Client: The target is a GCN5-related N-acetyltransferase from Burkholderia. The site is a helix, the loop leading into it and a neighbouring strand near the N-terminus.

Target sequence: MTSGDTLFTIESIDAAQTHPLRAMILLNGDLDASALAGDQAPTTLHVGVRDASGIVAVASLCEELREDDRAQPAWRLRGMAVHPAVRGMGFGRVLVQVCVRHAEARGAALVWCTARETAYRFYEKLGFAADDATITMPGRTDMAFHVMRRYIDRQSPAG

Starting minibinder, 65 residues: SENEKEILEVYFGGEPVGKKESKPGERFTEEERAKIIMEAFEKLLKEGKSVEEILKSFILPVKIR

A model of the two together, with the target as the first chain:
């Protein structure tokens, strides 16, 4: 009996299943704003960590070029959200790595995201490099964002 | 649009992931736990399963601490 233990699964999920955590963690509860461009594309992957309470962490990976980068195919990692109750358990690290492996299996040359100042070191530890310059974003001119890039160096046949 | 799209690419909700390395009673740090999970995931990839196949049935070893 494992009734006292917490069980977790990682699974692909539908775009709509990402919305509650995106809204809670990223959007001050604004569920109407939680859908992202590219969510419904046939190649887009949404992943979640689930426990008895429901989905407690999410990430999404969609095909999207960086306009300032010639590396293709390019995939964008976005919508990363981890419920506070499971923060510190390593799920963010797992979801990023699962997404990177998926992009790699799909022949990606680049995986990229944008990260707030407080999160870019997390991505650096996972093999992303920050651009030297930060950017500002409309609607959030009060903070700087880092463009984070991970180039996939695949010259060997898949094992 | 472009502005809201870029804003929505945010990290883990205002606090860095892993502000605590481990909790009382936990067997593994967050880095160790992620490594164990990813090692299990990578083993399935080496056995020839695709990411999509793995994500249909992957139960995390995290429950065993």

Consultant: All structures and changes in binding here are computed, with no measurement to confirm them. The binder's two helices lie against the site, its third strand pairs with the target's strand, and its first strand reaches a nearby surface. Each round is compared with the reference, the best design so far.

Client: What happens in round 1, with I7V and F41R?

Consultant: The design ranks far lower, so the start remains the reference. Binder Ile7 has no stable contact, while Phe41, in the first helix, rests on target Val98 and Arg101. The variant cannot be placed reliably. An arginine beside a hydrophobic patch and another positive charge may be unfavorable, but the two edits are not separated.

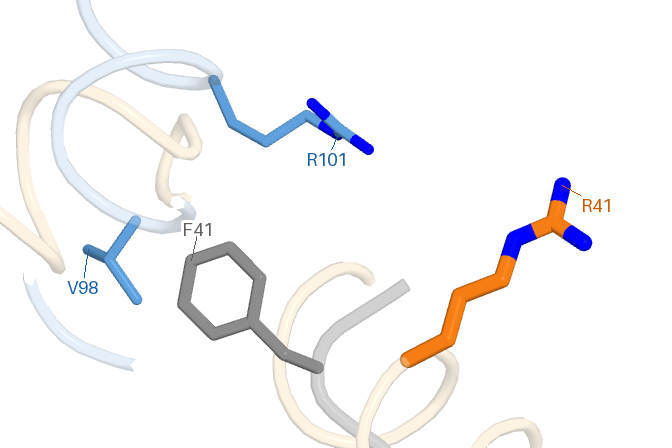
F41R laid onto the earlier pose near target Val98 and Arg101, with the old side chain gray, the new one orange and target residues blue. Dashes in these pictures mark polar contacts in a single prediction; the text follows the consensus of the predictions, so the two can differ.

Client: And V10L in round 2?

Consultant: Computed binding goes up, and this becomes the reference. In the binder's first strand, Val10 grazes target Met80 and Arg116; leucine grazes Arg87 instead, and the pose shifts. Such light contacts do not explain the gain.

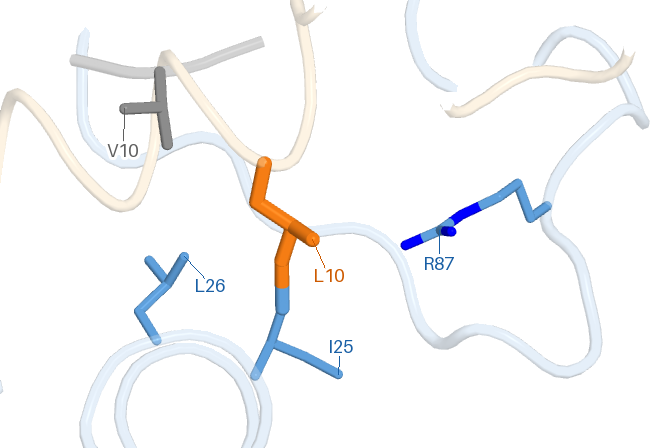
V10L near target Ile25, Leu26 and Arg87, with the old binder laid onto the new pose.

Client: Round 3 combines K5E and L10A. How does it compare?

Consultant: It ranks about the same, and neither edit is kept. Binder position 5 goes from no stable contact to brushing target Leu27, Gly79 and Arg140, while position 10 leaves target Arg87. In the shifted pose, binder Glu6 meets target Thr114. Leucine seems dispensable in this combination.

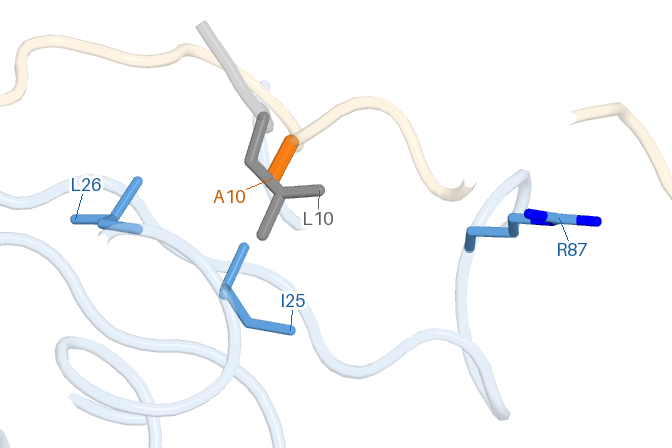
L10A near target Ile25, Leu26 and Arg87.

Client: What does N3S do in round 4?

Consultant: Computed binding holds level, so the reference stays. Neither asparagine nor serine at this binder loop position touches the target consistently, which probably accounts for the indifference.

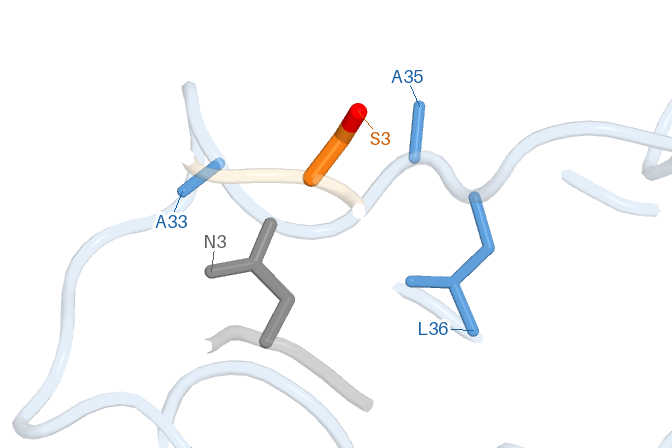
N3S near target Ala33, Ala35 and Leu36, with the old binder laid onto the new pose.

Client: How about E31I in round 5?

Consultant: The rank hardly moves, and the edit is dropped. Binder Glu31, in the first helix, only skims target Arg93 in the reference, whereas isoleucine settles against it. Meanwhile binder Phe12 and Glu42 lose their packing with target Met80 and Arg101, respectively, perhaps cancelling any benefit.

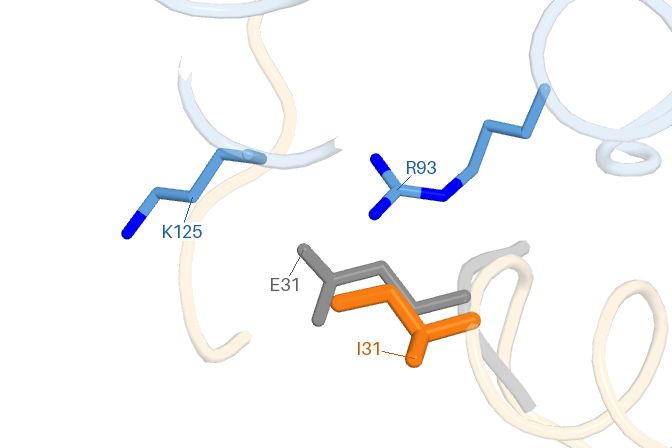
E31I beside target Arg93 and Lys125.

Client: Round 6 brings A34V and S57D. What follows?

Consultant: Computed binding is essentially unchanged, so neither is retained. In the binder's first helix, Ala34 touches target Arg93, and valine also reaches Gly90 and Val94. Binder loop residue Ser57 brushes target Thr9, Ile10 and Glu11; aspartate puts a like charge near that glutamate. The pose shifts, with other contacts made and broken. Repulsion may offset the added packing.

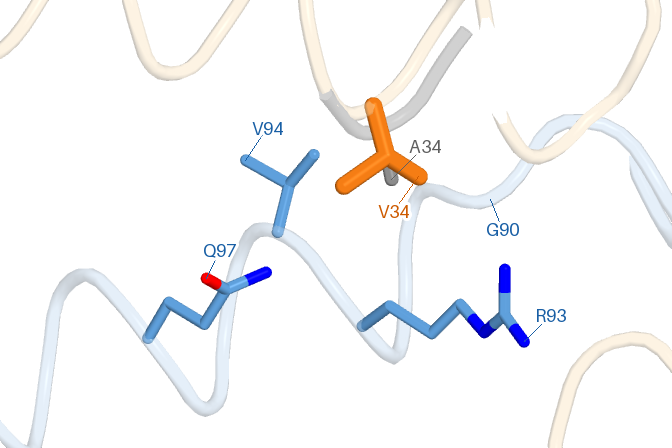
A34V among target Gly90, Arg93, Val94 and Gln97.

Client: And round 7, Y11F with R65K?

Consultant: It ties with the reference, which stays. Binder Tyr11 grazes target Met80 and Val82; in a shifted pose, phenylalanine lies against Cys113, Thr114 and Arg116. At the binder's C-terminus, lysine still touches target Asp5 but lacks arginine's salt bridge, while binder Glu52 gains one with target Arg106. These exchanges appear to balance.

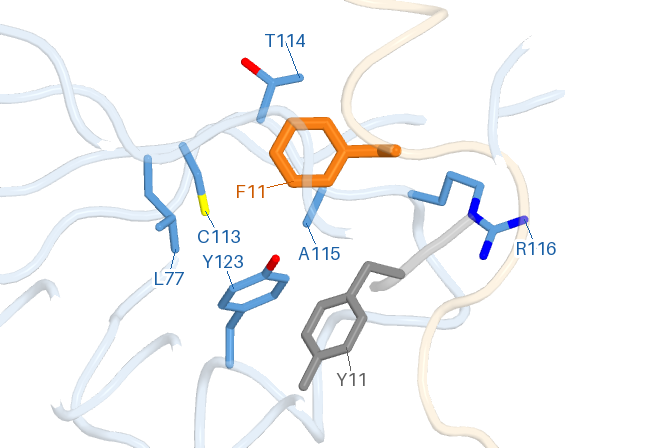
Y11F near target Cys113, Thr114 and Arg116, with the old binder laid onto the new pose.

Client: What comes of P16L and L60Y in round 8?

Consultant: Computed binding goes up sharply, and both edits enter the reference. Binder position 16, in the second strand, has no lasting contact before or after. In the third strand, Leu60 touches target Phe8, Thr9, Ile10 and Phe91. Tyrosine keeps the backbone hydrogen bond to Phe8 and confines its packing to Phe8 and Phe91, rings that plausibly suit an aromatic partner.

The pose also shifts. Binder Ile59 and Pro61 now meet target Leu7, and binder Val62 pairs its backbone with target Thr6, though losses include the backbone bond from binder Leu55 to target Ser12. The contacts point toward position 60, but neither edit is tested alone.

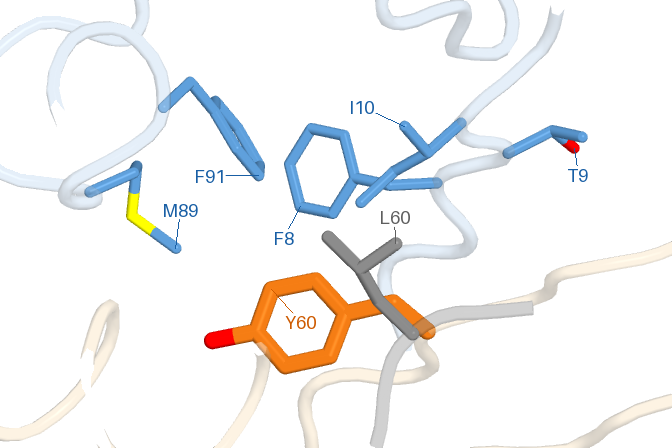
L60Y with target Phe8, Thr9, Ile10, Met89 and Phe91.

Client: Where does E42I land in round 9?

Consultant: It ranks far lower and is discarded. Binder Glu42, in the first helix, lies against target Arg101 and forms a salt bridge with it. With isoleucine, no dependable pose emerges. The likely cause is that a hydrocarbon side chain cannot pair with that positive charge.

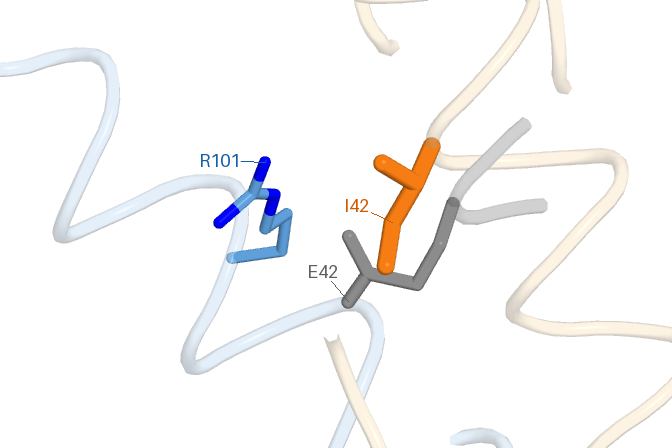
E42I beside target Arg101.

Client: What about F41L in round 10?

Consultant: Computed binding goes down, so binder Phe41 stays. Its ring sits against target Val98, which leucine scarcely reaches. New contacts elsewhere, with target Met89 and Thr9, do not compensate. Leucine is hydrophobic too, so reach or shape probably matters here.

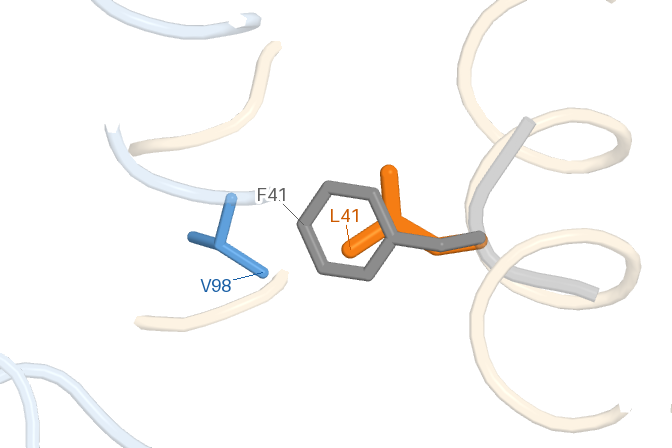
F41L beside target Val98.

Client: Round 11 pairs F41L with F58I. What is the result?

Consultant: The pair ranks lower and is not kept. Binder Leu41 again has little hold on target Val98. In the binder's third strand, Phe58 has packing and a backbone hydrogen bond with target Ile10; isoleucine loses both, although binder Leu55 regains its bond to target Ser12. Since F41L alone also ranks lower, no separate cost can be assigned to F58I.

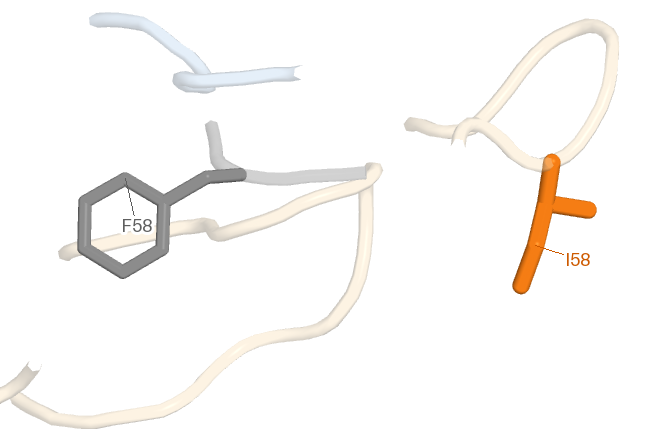
F58I with the old binder laid onto the new pose and no target residue close enough to draw.

Client: How does A34E fare in round 12?

Consultant: Computed binding goes down, and alanine stays. Binder Ala34 touches only target Arg93; glutamate adds a salt bridge to it, packing with Val94 and a hydrogen bond to Gln97. But among other rearrangements, binder Glu30 loses its own bridge to Arg93, and binder Arg33 and Val51 lose contacts with target Gly88 and Arg101, respectively. Given that valine is tolerated in round 6, a longer, charged side chain may compete with its neighbours.

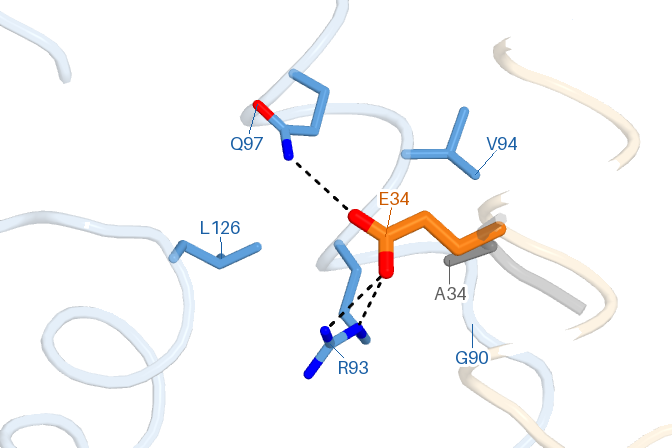
A34E among target Gly90, Arg93, Val94 and Gln97.

Client: And E42W in round 13?

Consultant: This ranks far lower, leaving the reference in place. Binder Glu42's packing and salt bridge with target Arg101 give way to a complex with no trustworthy pose. Tryptophan can stack on arginine in principle, yet it fares as poorly as isoleucine, suggesting that the negative charge matters.

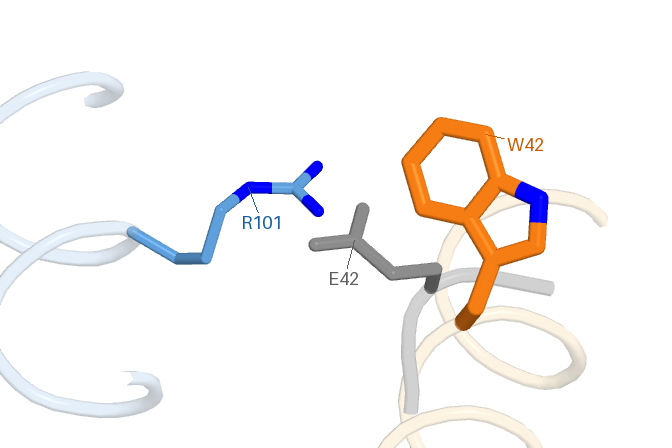
E42W beside target Arg101.

Client: What does round 14 show for P61V?

Consultant: The design ranks higher and becomes the reference. Both proline and valine at this binder position rest on target Leu7. Binder Ala34 gains contact with target Gly90, while binder Arg33 loses its hydrogen bond to target Gly88. Those contacts explain little. Valine generally suits strands better than proline, so it may steady the binder's third strand.

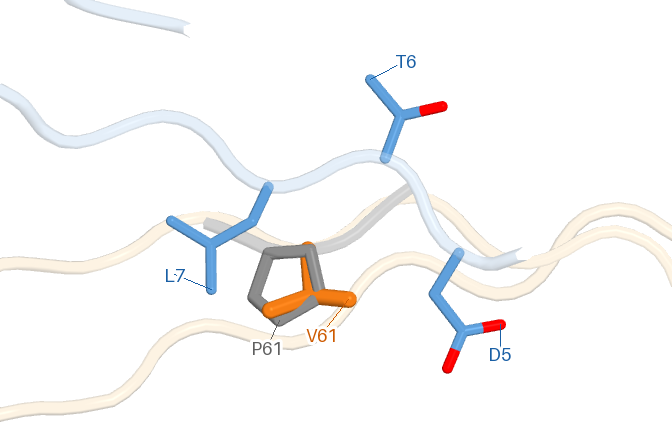
P61V alongside target Asp5, Thr6 and Leu7.

Client: Round 15 has F58I and I59L. How do they do?

Consultant: Computed binding stays about level, and neither carries forward. Binder position 58 still touches target Ile10 but loses the backbone hydrogen bond, and position 59 stays on target Leu7. Binder Glu30's bridge to target Arg93 goes, while binder Arg33's bond to target Gly88 returns. Both positions seem to accept other hydrophobic residues.

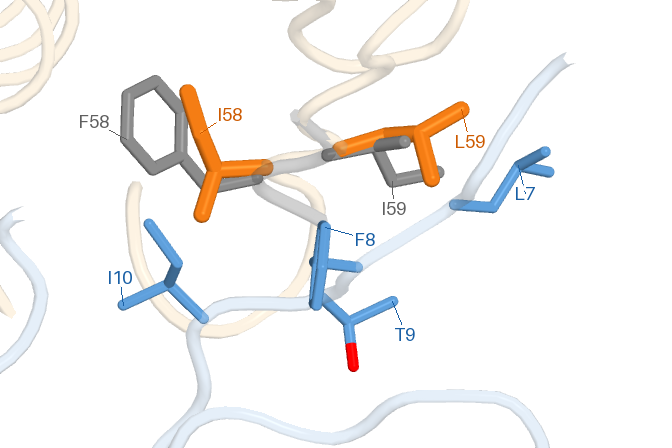
F58I and I59L along target Leu7, Phe8, Thr9 and Ile10.

Client: What about F41H and V51T in round 16?

Consultant: They rank alongside the reference, which stands. Histidine preserves binder Phe41's packing against target Val98, so a flat ring may supply what leucine lacks. In the binder's second helix, Val51 touches target Arg101 and His102; threonine keeps only His102 but hydrogen-bonds to it. Some packing is lost elsewhere, and the edits could mask each other.

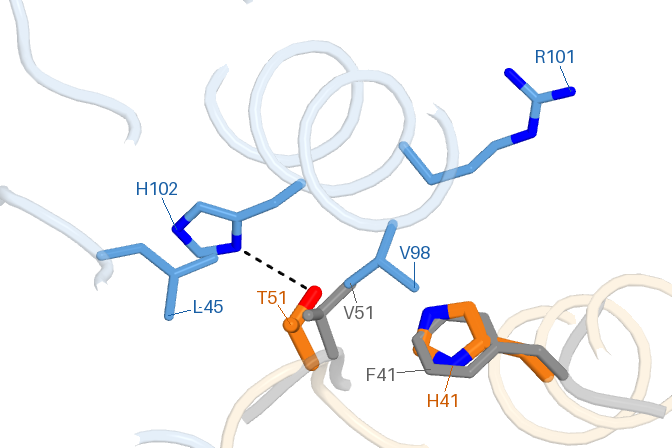
V51T and F41H near target Leu45, Val98, Arg101 and His102.

Client: And the binder's L45F in round 17?

Consultant: There is no appreciable change in rank, so leucine stays. Either side chain lies against target Arg101 from the first helix. Binder Val51 gains contact with target Val98 as binder Leu55 loses it, and binder Phe41 reaches target Ile10. The extra bulk seems mainly to redistribute packing.

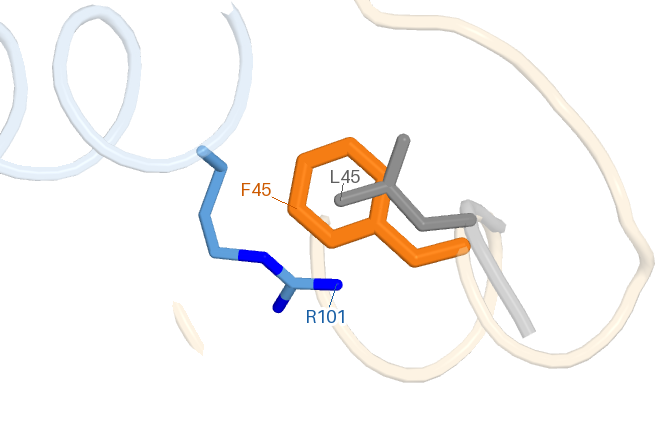
L45F beside target Arg101.

Client: How does V62I compare in round 18?

Consultant: Computed binding is much the same, and the edit is left out. The binder's backbone hydrogen bond to target Thr6 persists, and isoleucine additionally reaches target Phe8. Strand pairing may count for more here than side-chain size.

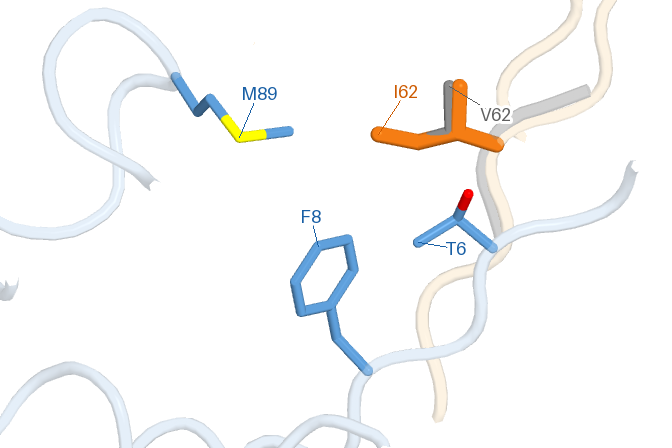
V62I near target Thr6, Phe8 and Met89.

Client: What happens with E52K and Y60F in round 19?

Consultant: The rank holds steady, and neither is adopted. Binder position 52 touches target His102 with either charge. Like tyrosine, binder Phe60 nestles against target Phe8 and Phe91 and keeps the backbone bond to Phe8, which suggests the hydroxyl is unnecessary.

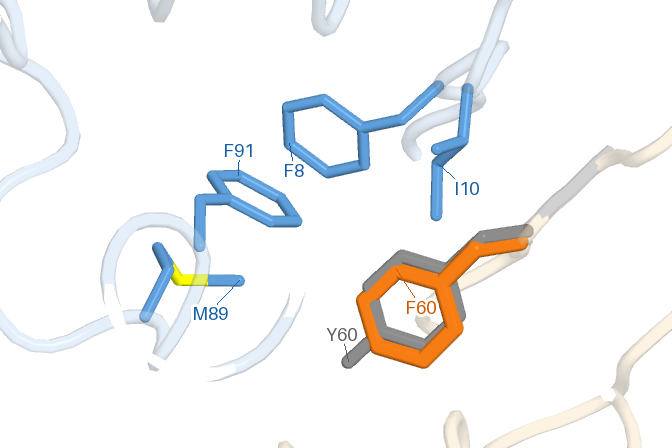
Y60F with target Phe8, Ile10, Met89 and Phe91.

Client: Which design is best overall?

Consultant: The one from round 14, carrying V10L, P16L, L60Y and P61V. It ranks far higher than the start, and its interface is predicted with confidence.

Final sequence: SENEKEILELYFGGELVGKKESKPGERFTEEERAKIIMEAFEKLLKEGKSVEEILKSFIYVVKIR

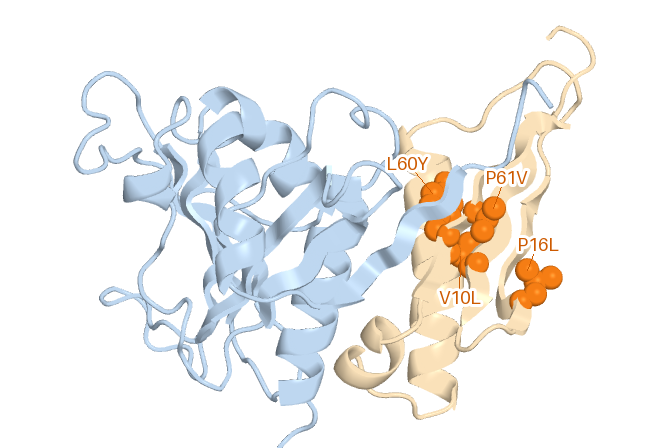
The whole final complex, with the target pale blue, the binder pale orange and side chains that differ from the start as orange spheres.

Client: So what does this target want from a binder?

Consultant: The predictions favor a binder strand paired with the backbone of target Thr6, Phe8 and Ile10. Along it, they favor valine over proline at 61 and probably an aromatic residue at 60, facing target Phe8 and Phe91. Positions 58, 59 and 62 tolerate hydrophobic swaps.

Against the target's helix, they favor binder Glu42 paired with target Arg101, a ring at binder position 41 over target Val98, and a small residue at binder position 34. In the best model, binder Ile37, Met38 and Leu55 add hydrophobic packing around target Val94 and Val98, while binder Glu30 and Glu31 bridge to target Arg93.

On the binder, the predictions argue against hydrophobic replacements at 42, glutamate at 34, and leucine or probably arginine at 41. An added contact is worth weighing against what its neighbours lose, since extra contacts often leave computed binding no higher.